An arginine in a loop of the target, a bacterial DUF4469 domain-containing protein, meets acidic side chains from both helices of a 94-residue minibinder.

The target's sequence: MEKRVKKRYDIDVPAAGGTFSKTFELEKTVVKVHGILFTSDRDDLMFYRGSAKVELNRDELFPENYETKLLMSGLNVSPNERYFNLGGVQPGNFKLKVDYKDTPDTRLQFVPYRISIYLDLETIS

The starting binder's sequence: SPPIKTIDKITVTLTTTLHTIILTLQKKVNQQIKQSSSQLSEQQKQQLKRKLKTTKTKILNIIDLVVRISDKLEEKVTKIIKKLKKKKGIHHHH

Backbone model:
């Protein structure tokens, strides 16, 4: 029996100008990945400074330096439509790799922040 | 790297097939319970559900094993590729 579940994965950005990488293991009950959403406790920093390379099963979903603002959503968007639609990709080796890059921007003063990646998953119950 | 992409493709094929087996089995067992509801006791229905859960767990363990074997193979291939690049780098620098 399949159901839709949201899962959150976090990357801390403790210093300006770095690349911060994590590989997340999806549960083996995941059959499809339908959507992805980037959020942060500092949306302003992620909006202006953030880019990410995202791979699932070593397949490039988003290339290096892909601006994270393109994967964010606004308050005016229906909750059901906030996720970037991936079209139901297979998890493969069940590894999501995210290389997040913080690029300094003089419009904003850096403080340590956290980005969160949400996946909209179809799972075996 | 072409060998690693091949391992990934095989991994996707195996895990997707195993997921399909679980989903098909769940569908067939649920249909059998529904179609035979008046002929089956609650104990018989629970026995079928327990067998399904046990089988699903076994298949999920096989999926985990496939992923772990894939990881070991990719690790070994990566080491071989790195060794070959190191030899090329040493020869080109001398």
């Amino acid at each position: 029996m399949e159901k839709r579940v949201k899962k959150r994965y976090d990357i801390d950005v403790p210093a300006a100008g770095g690349t911060f990488s994590k590989t997340f293991e999806l549960e083996k009950t995941v059959v499809k990945v339908h959507g992805i959403l980037f959020t942060s406790d500092r949306d302003d920093l992620m909006f202006y400074r953030g880019s990410a390379k995202v791979e699932l099963n070593r397949d490039e979903l988003f290339p290096e330096n892909y601006e994270t603002k393109l994967l964010m959503s606004g308050l005016n968007v229906s909750p059901n439509e906030r996720y970037f639609n991936l079209g139901g990709v297979q998890p493969g080796n069940f590894k999501l790799k995210v290389d997040y890059k913080d690029t300094p921007d003089t419009r904003l003063q850096f403080v340590p922040y956290r980005i969160s990646i949400y996946l909209d998953l179809e799972t075996i119950s | 790297s072409p060998p690693i992409k091949t391992i990934d493709k095989i991994t996707v094929t195996l895990t997707t097939t195993l997921h399909t087996i679980i989903l098909t089995l769940q569908k067939k067992v649920n249909q059998q319970i529904k179609q035979s509801s008046s002929q089956l006791s609650e104990q018989q229905k629970q026995q079928l559900k327990r067998k399904l859960k046990t089988t699903k767990t076994k298949i999920l363990n096989i999926i985990d094993l496939v992923v772990r074997i894939s990881d070991k193979l990719e690790e070994k291939v990566t080491k071989i590729i790195k060794k070959l690049k190191k030899k090329k780098g040493i020869h080109h620098h001398h």

That arginine is Arg58, and the target's site also includes Phe94, Val31 and Lys28. All structures here are computed, as is every verdict on whether an edit strengthens, weakens or maintains binding; nothing is measured. Each mutant is made from, and compared with, the best design so far, called the reference.

What does His19→Phe do in binder helix 1, where histidine hydrogen-bonds to the target's Lys28 backbone and rests against Val31, Phe94 and Ile124? Predicted affinity falls steeply. The mutant cannot be placed reliably, perhaps because phenylalanine keeps the bulk without the hydrogen bond.

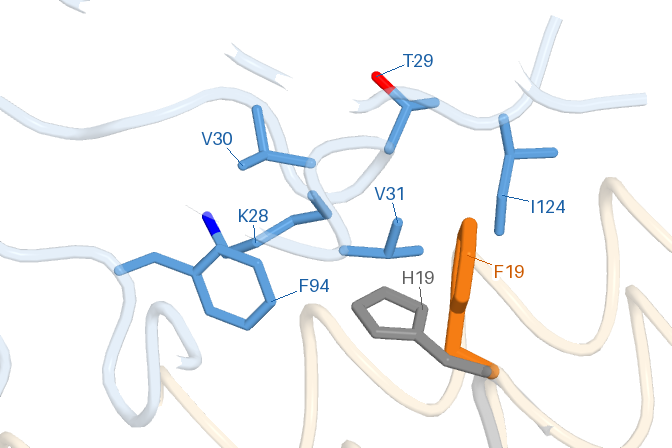
His19→Phe overlaid on the earlier pose, with the old side chain gray, the new one orange, and target residues including Lys28, Val31 and Phe94 blue. Here and below, any dashes link polar atoms that lie close in one sampled model; the discussion ignores those that don't recur across predictions.

How does His19→Ser fare in place of the same contacts? It ranks far better and becomes the reference. Serine only grazes the target's Val31, suggesting that a ring crowds this spot.

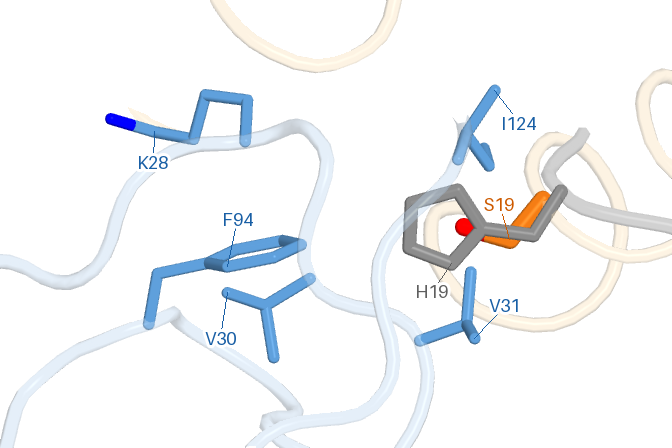
His19→Ser near target Lys28, Val31, Phe94 and Ile124.

What follows from Glu74→Lys in helix 2, where glutamate forms a salt bridge with the target's Arg58? By the model, this mutant is far less likely to bind. No convincing complex emerges, plausibly because repulsion replaces attraction.

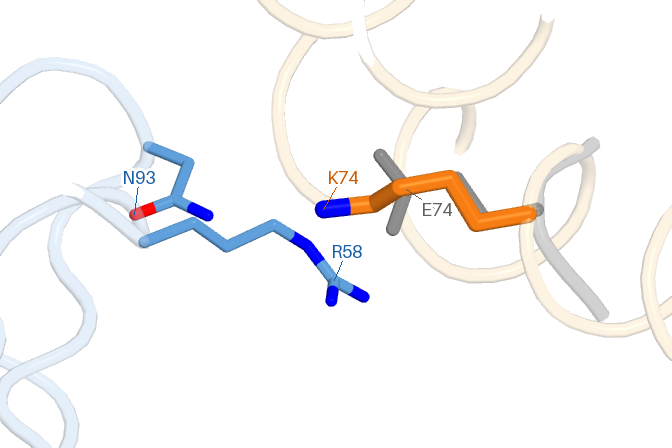
Glu74→Lys on the earlier pose, beside target Arg58 and Asn93.

Helix 1 has its own salt bridge to the target's Arg58, through Asp8, so what about Asp8→Trp? The edit is predicted to impair binding severely. The pose becomes uncertain, and the large ring probably fits poorly against this polar loop.

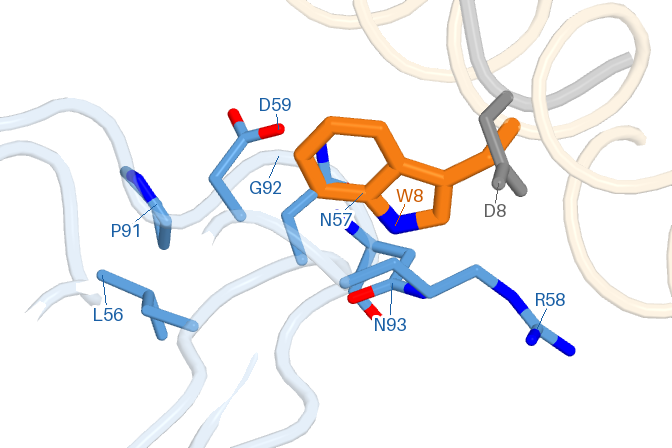
Asp8→Trp on the earlier pose, near target Asn57, Arg58 and Asp59.

What happens with Ser19→Val, given serine's faint contact with the target's Val31? It ranks far worse. Valine does pack against Val31, but the position seems to prefer something small and polar to a branched or ringed side chain.

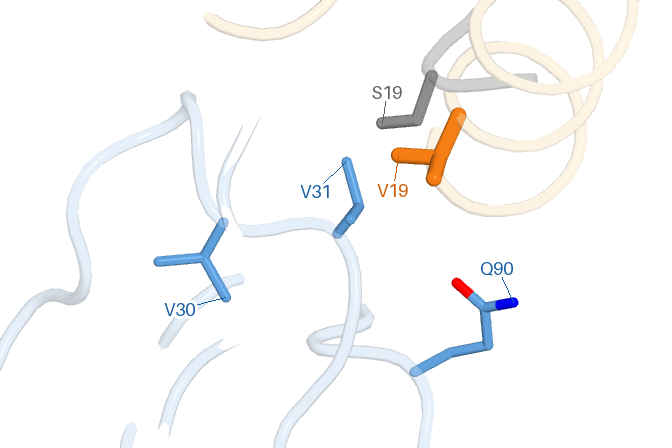
Ser19→Val with target Val30, Val31 and Gln90.

How does Glu74→Arg fare at the salt bridge to the target's Arg58? Predicted affinity drops sharply. There is no dependable pose, and as with lysine, facing positive charges are the likely cause.

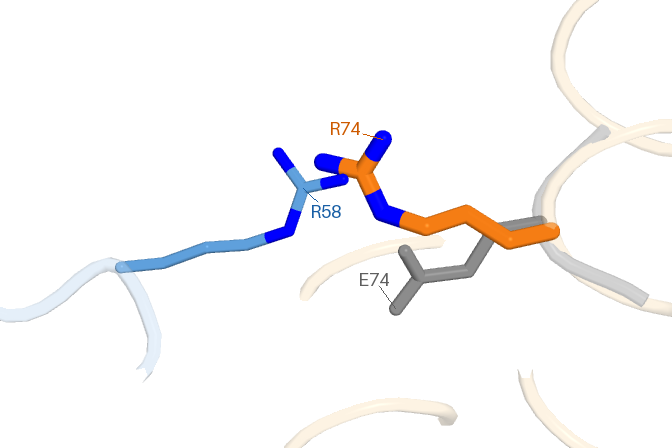
Glu74→Arg on the earlier pose, opposite target Arg58.

And Glu74→Asp, at that same bridge? Predicted binding is essentially unchanged, and the reference keeps glutamate. Aspartate still pairs with the target's Arg58, while the backbone of binder Asp8 gains a hydrogen bond to target Asn57. Charge appears to matter more than length.

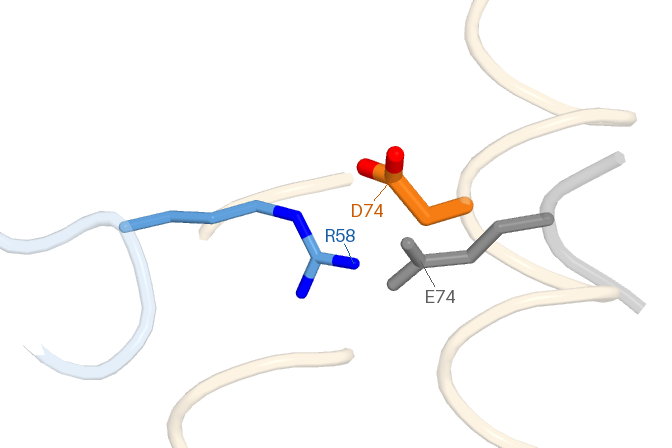
Glu74→Asp beside target Arg58.

What comes of Asp8→Asn, which puts a neutral amide where an acid pairs with the target's Arg58? Predicted affinity rises, and this mutant becomes the reference. Asn8 hydrogen-bonds with the target's Asn57, Arg58 and Asp59. Arg58 trades its salt bridge with binder Glu74 for one with Asp71 and gains a hydrogen bond to binder Ser70. An amide can both donate and accept hydrogen bonds, which probably suits a loop carrying both charges.

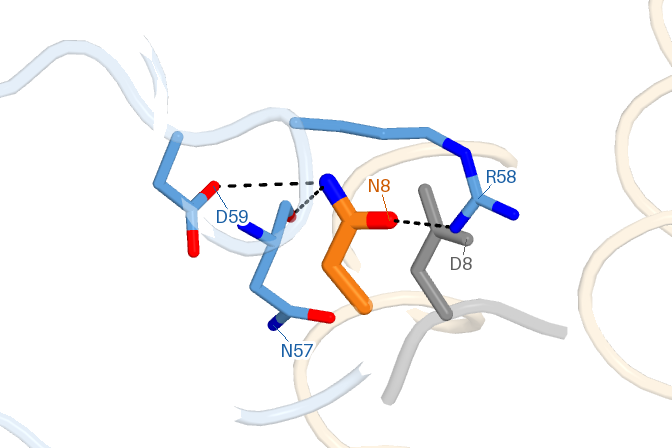
Asp8→Asn with target Asn57, Arg58 and Asp59.

What does Val67→Ala do in helix 2, where valine leans on the target's Asn93 and Phe94? It is expected to help, and it joins the reference. Alanine touches only Asn93, but binder Leu23 now reaches target Val31, binder Asp71 hydrogen-bonds to Asn93, and binder Thr11 replaces Thr15 in packing against target Gly92. The smaller side chain may let the helices settle more snugly.

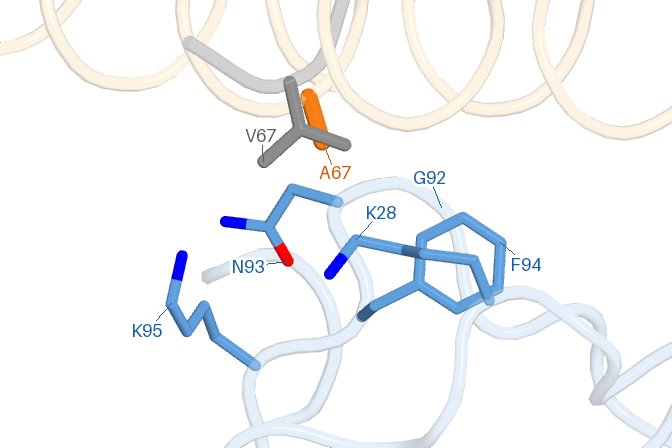
Val67→Ala near target Lys28, Asn93 and Phe94.

Lys27 in helix 1 has no lasting contact with the target, so how does Lys27→Trp fare? It ranks far worse. Tryptophan finds no steady partner either, while binder Asn8, Val12 and Thr16 lose their packing against target Arg58, Gly92 and Gln90, respectively. The helix may shift, though the contacts do not show why.

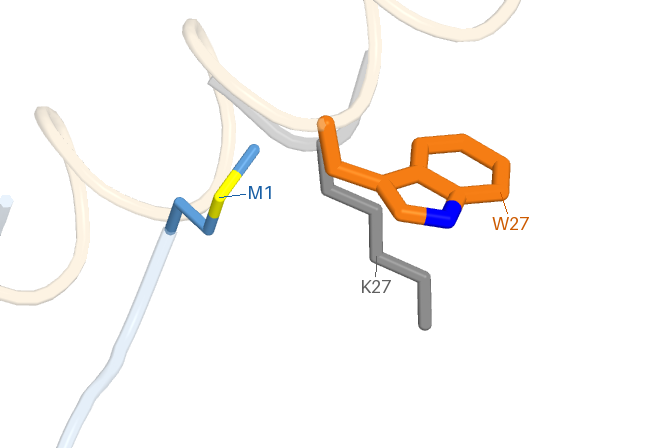
Lys27→Trp near target Met1.

What about Val12→Lys, where helix 1 nestles against the target's Asn57, Gln90 and Gly92? Binding becomes much less likely, by the model. No clear pose is found; a long, charged chain presumably cannot fit where valine sits.

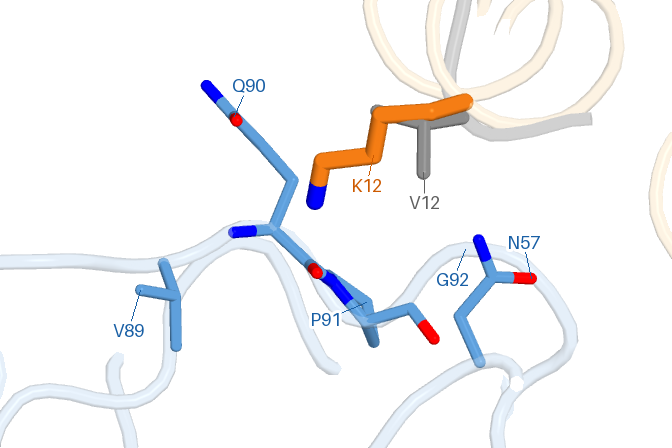
Val12→Lys on the earlier pose, among target Asn57, Gln90 and Gly92.

Now that binder Glu74 rests on the target's Arg58 without a salt bridge, what does Glu74→Leu do? It is expected to hurt badly. The binder's placement turns doubtful, hinting that the negative charge matters even without direct pairing.

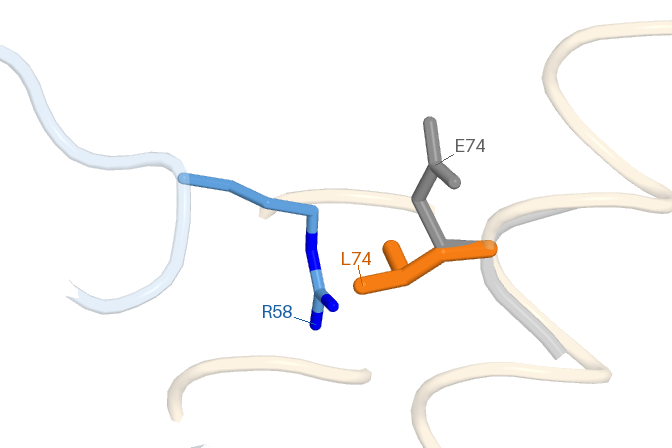
Glu74→Leu on the earlier pose, beside target Arg58.

How does Leu60→His play out in helix 2, where leucine lies against the target's Lys28 and Thr29? Predicted affinity falls a long way. No trustworthy complex results, possibly because a polar ring cannot reproduce leucine's nonpolar packing.

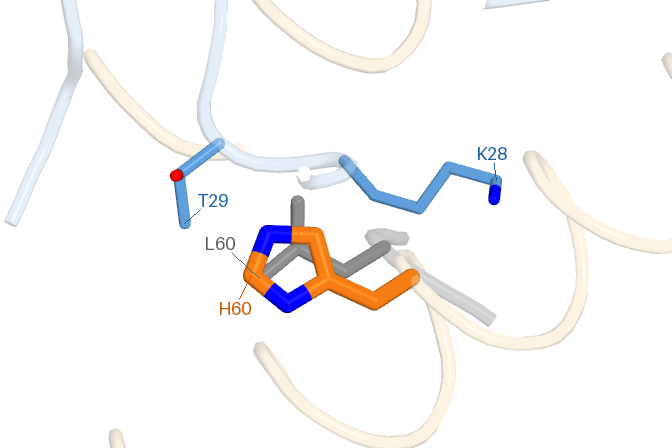
Leu60→His with target Lys28 and Thr29.

What of Lys27→Met, back at the binder lysine with no steady target partner? This mutant ranks far worse. It has no reliable pose, and the contacts leave the loss unexplained.

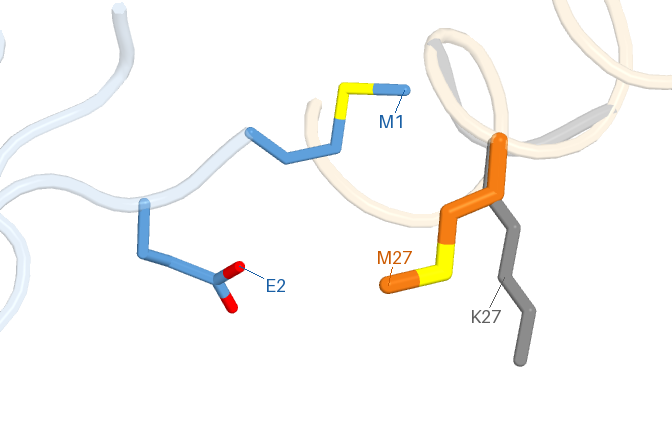
Lys27→Met on the earlier pose, near target Met1 and Glu2.

What happens when Asn8→Tyr replaces the amide bonded to the target's Asn57, Arg58 and Asp59? The edit is predicted to impair binding greatly. As with tryptophan, the pose is unresolved, and an aromatic ring is probably too large for this polar network.

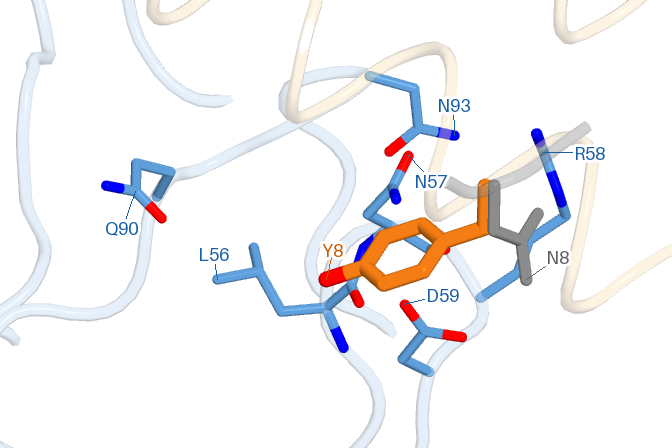
Asn8→Tyr on the earlier pose, by target Asn57, Arg58 and Asp59.

How does Glu74→Phe fare where glutamate touches the target's Arg58? By the model, it is far less likely to bind. The complex is poorly defined. Aromatic rings can stack on arginine, but this position evidently prefers an acid.

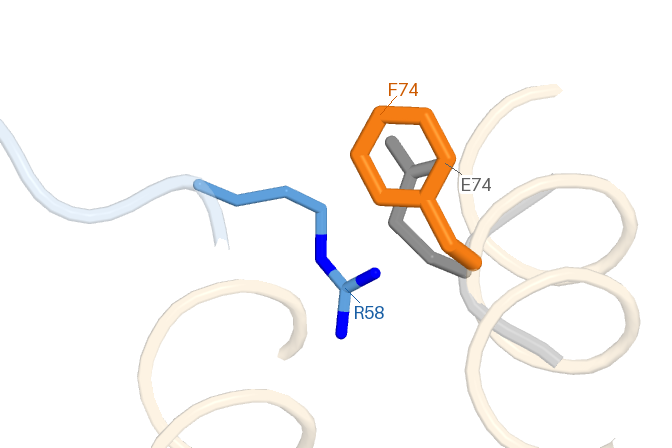
Glu74→Phe on the earlier pose, next to target Arg58.

What does Ala67→Ile bring, where alanine meets only the target's Asn93? It ranks worse, so alanine stays. Isoleucine adds contacts with target Lys28 and Phe94, but binder Thr11 and Leu23 lose theirs with target Gly92 and Val31. Bulk here seems to cost packing elsewhere, as it does with valine.

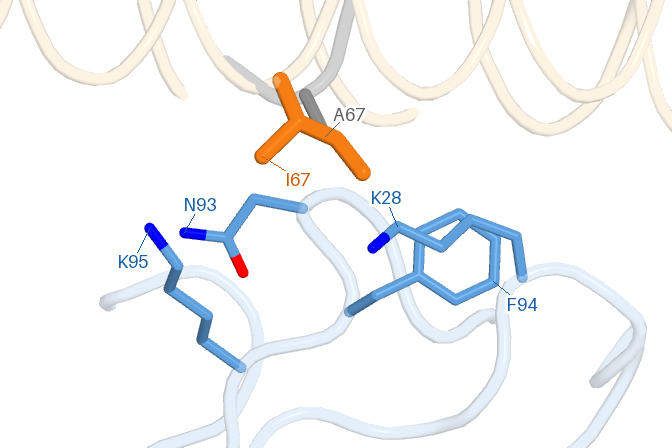
Ala67→Ile with target Lys28, Asn93, Phe94 and Lys95.

What follows from Leu23→Pro in helix 1, where leucine covers the target's Glu2, Val31 and Ile124? Predicted affinity plunges. Proline merely brushes Glu2, and besides giving up that packing it probably distorts the helix.

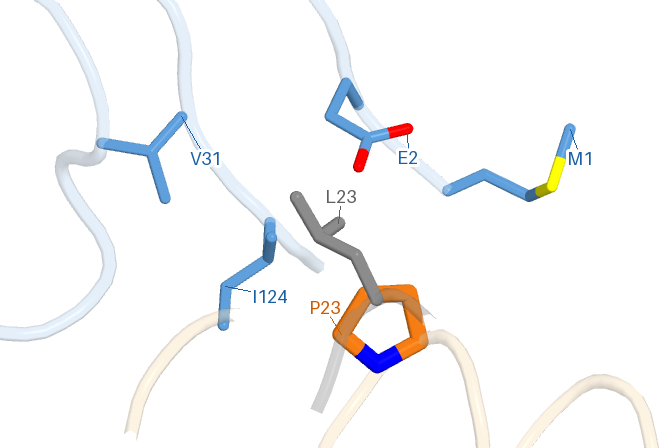
Leu23→Pro near target Glu2, Val31 and Ile124.

And Ile80→Pro, at a helix 2 position without a persistent target contact? The ranking holds about level, and the reference keeps isoleucine. Proline makes no steady contact either, so any disturbance to the helix may be too remote to matter.

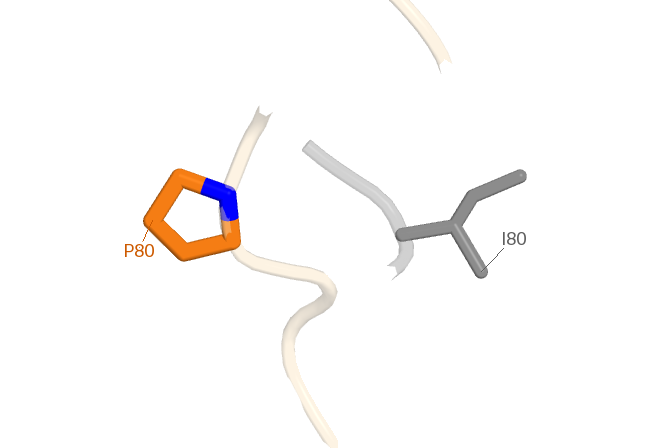
Ile80→Pro with the old binder laid onto the new pose and no target residue near enough to draw.

The best design overall is Asp8→Asn + His19→Ser + Val67→Ala, which ranks far better than the start and has a confidently predicted interface.

Its sequence: SPPIKTINKITVTLTTTLSTIILTLQKKVNQQIKQSSSQLSEQQKQQLKRKLKTTKTKILNIIDLVARISDKLEEKVTKIIKKLKKKKGIHHHH

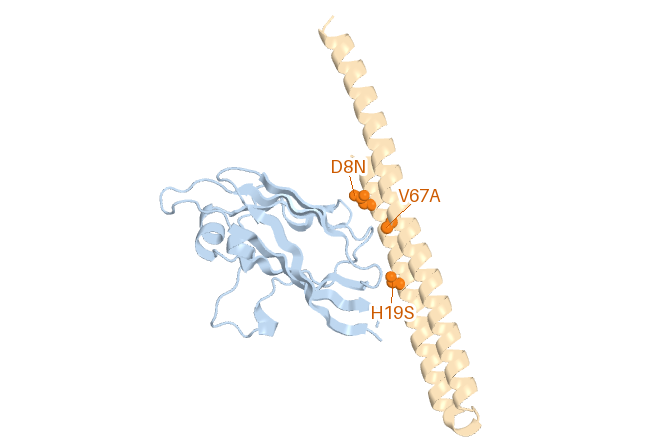
The final complex, with the target pale blue, the binder pale orange and the side chains that differ from the start as orange spheres.

The predictions favor a binder that meets the target's Arg58 loop with polar groups: an amide at binder position 8 and an acid at 74, supported by Ser70 and Asp71. They favor nonpolar packing from binder Val12, Leu23 and Leu60, a small polar residue at 19 and a small one at 67. In the modelled complex, binder Thr15 and Ile63 also cover target Phe94, and binder Asp64 pairs with target Lys28, though these, like Ser70 and Asp71, are untested by edits.

The predictions argue against aromatic rings at binder position 8, positive or hydrophobic residues at 74, extra bulk at 19 or 67, lysine at 12, histidine at 60 and proline at 23. They also favor keeping binder Lys27, even though it has no steady contact with the target.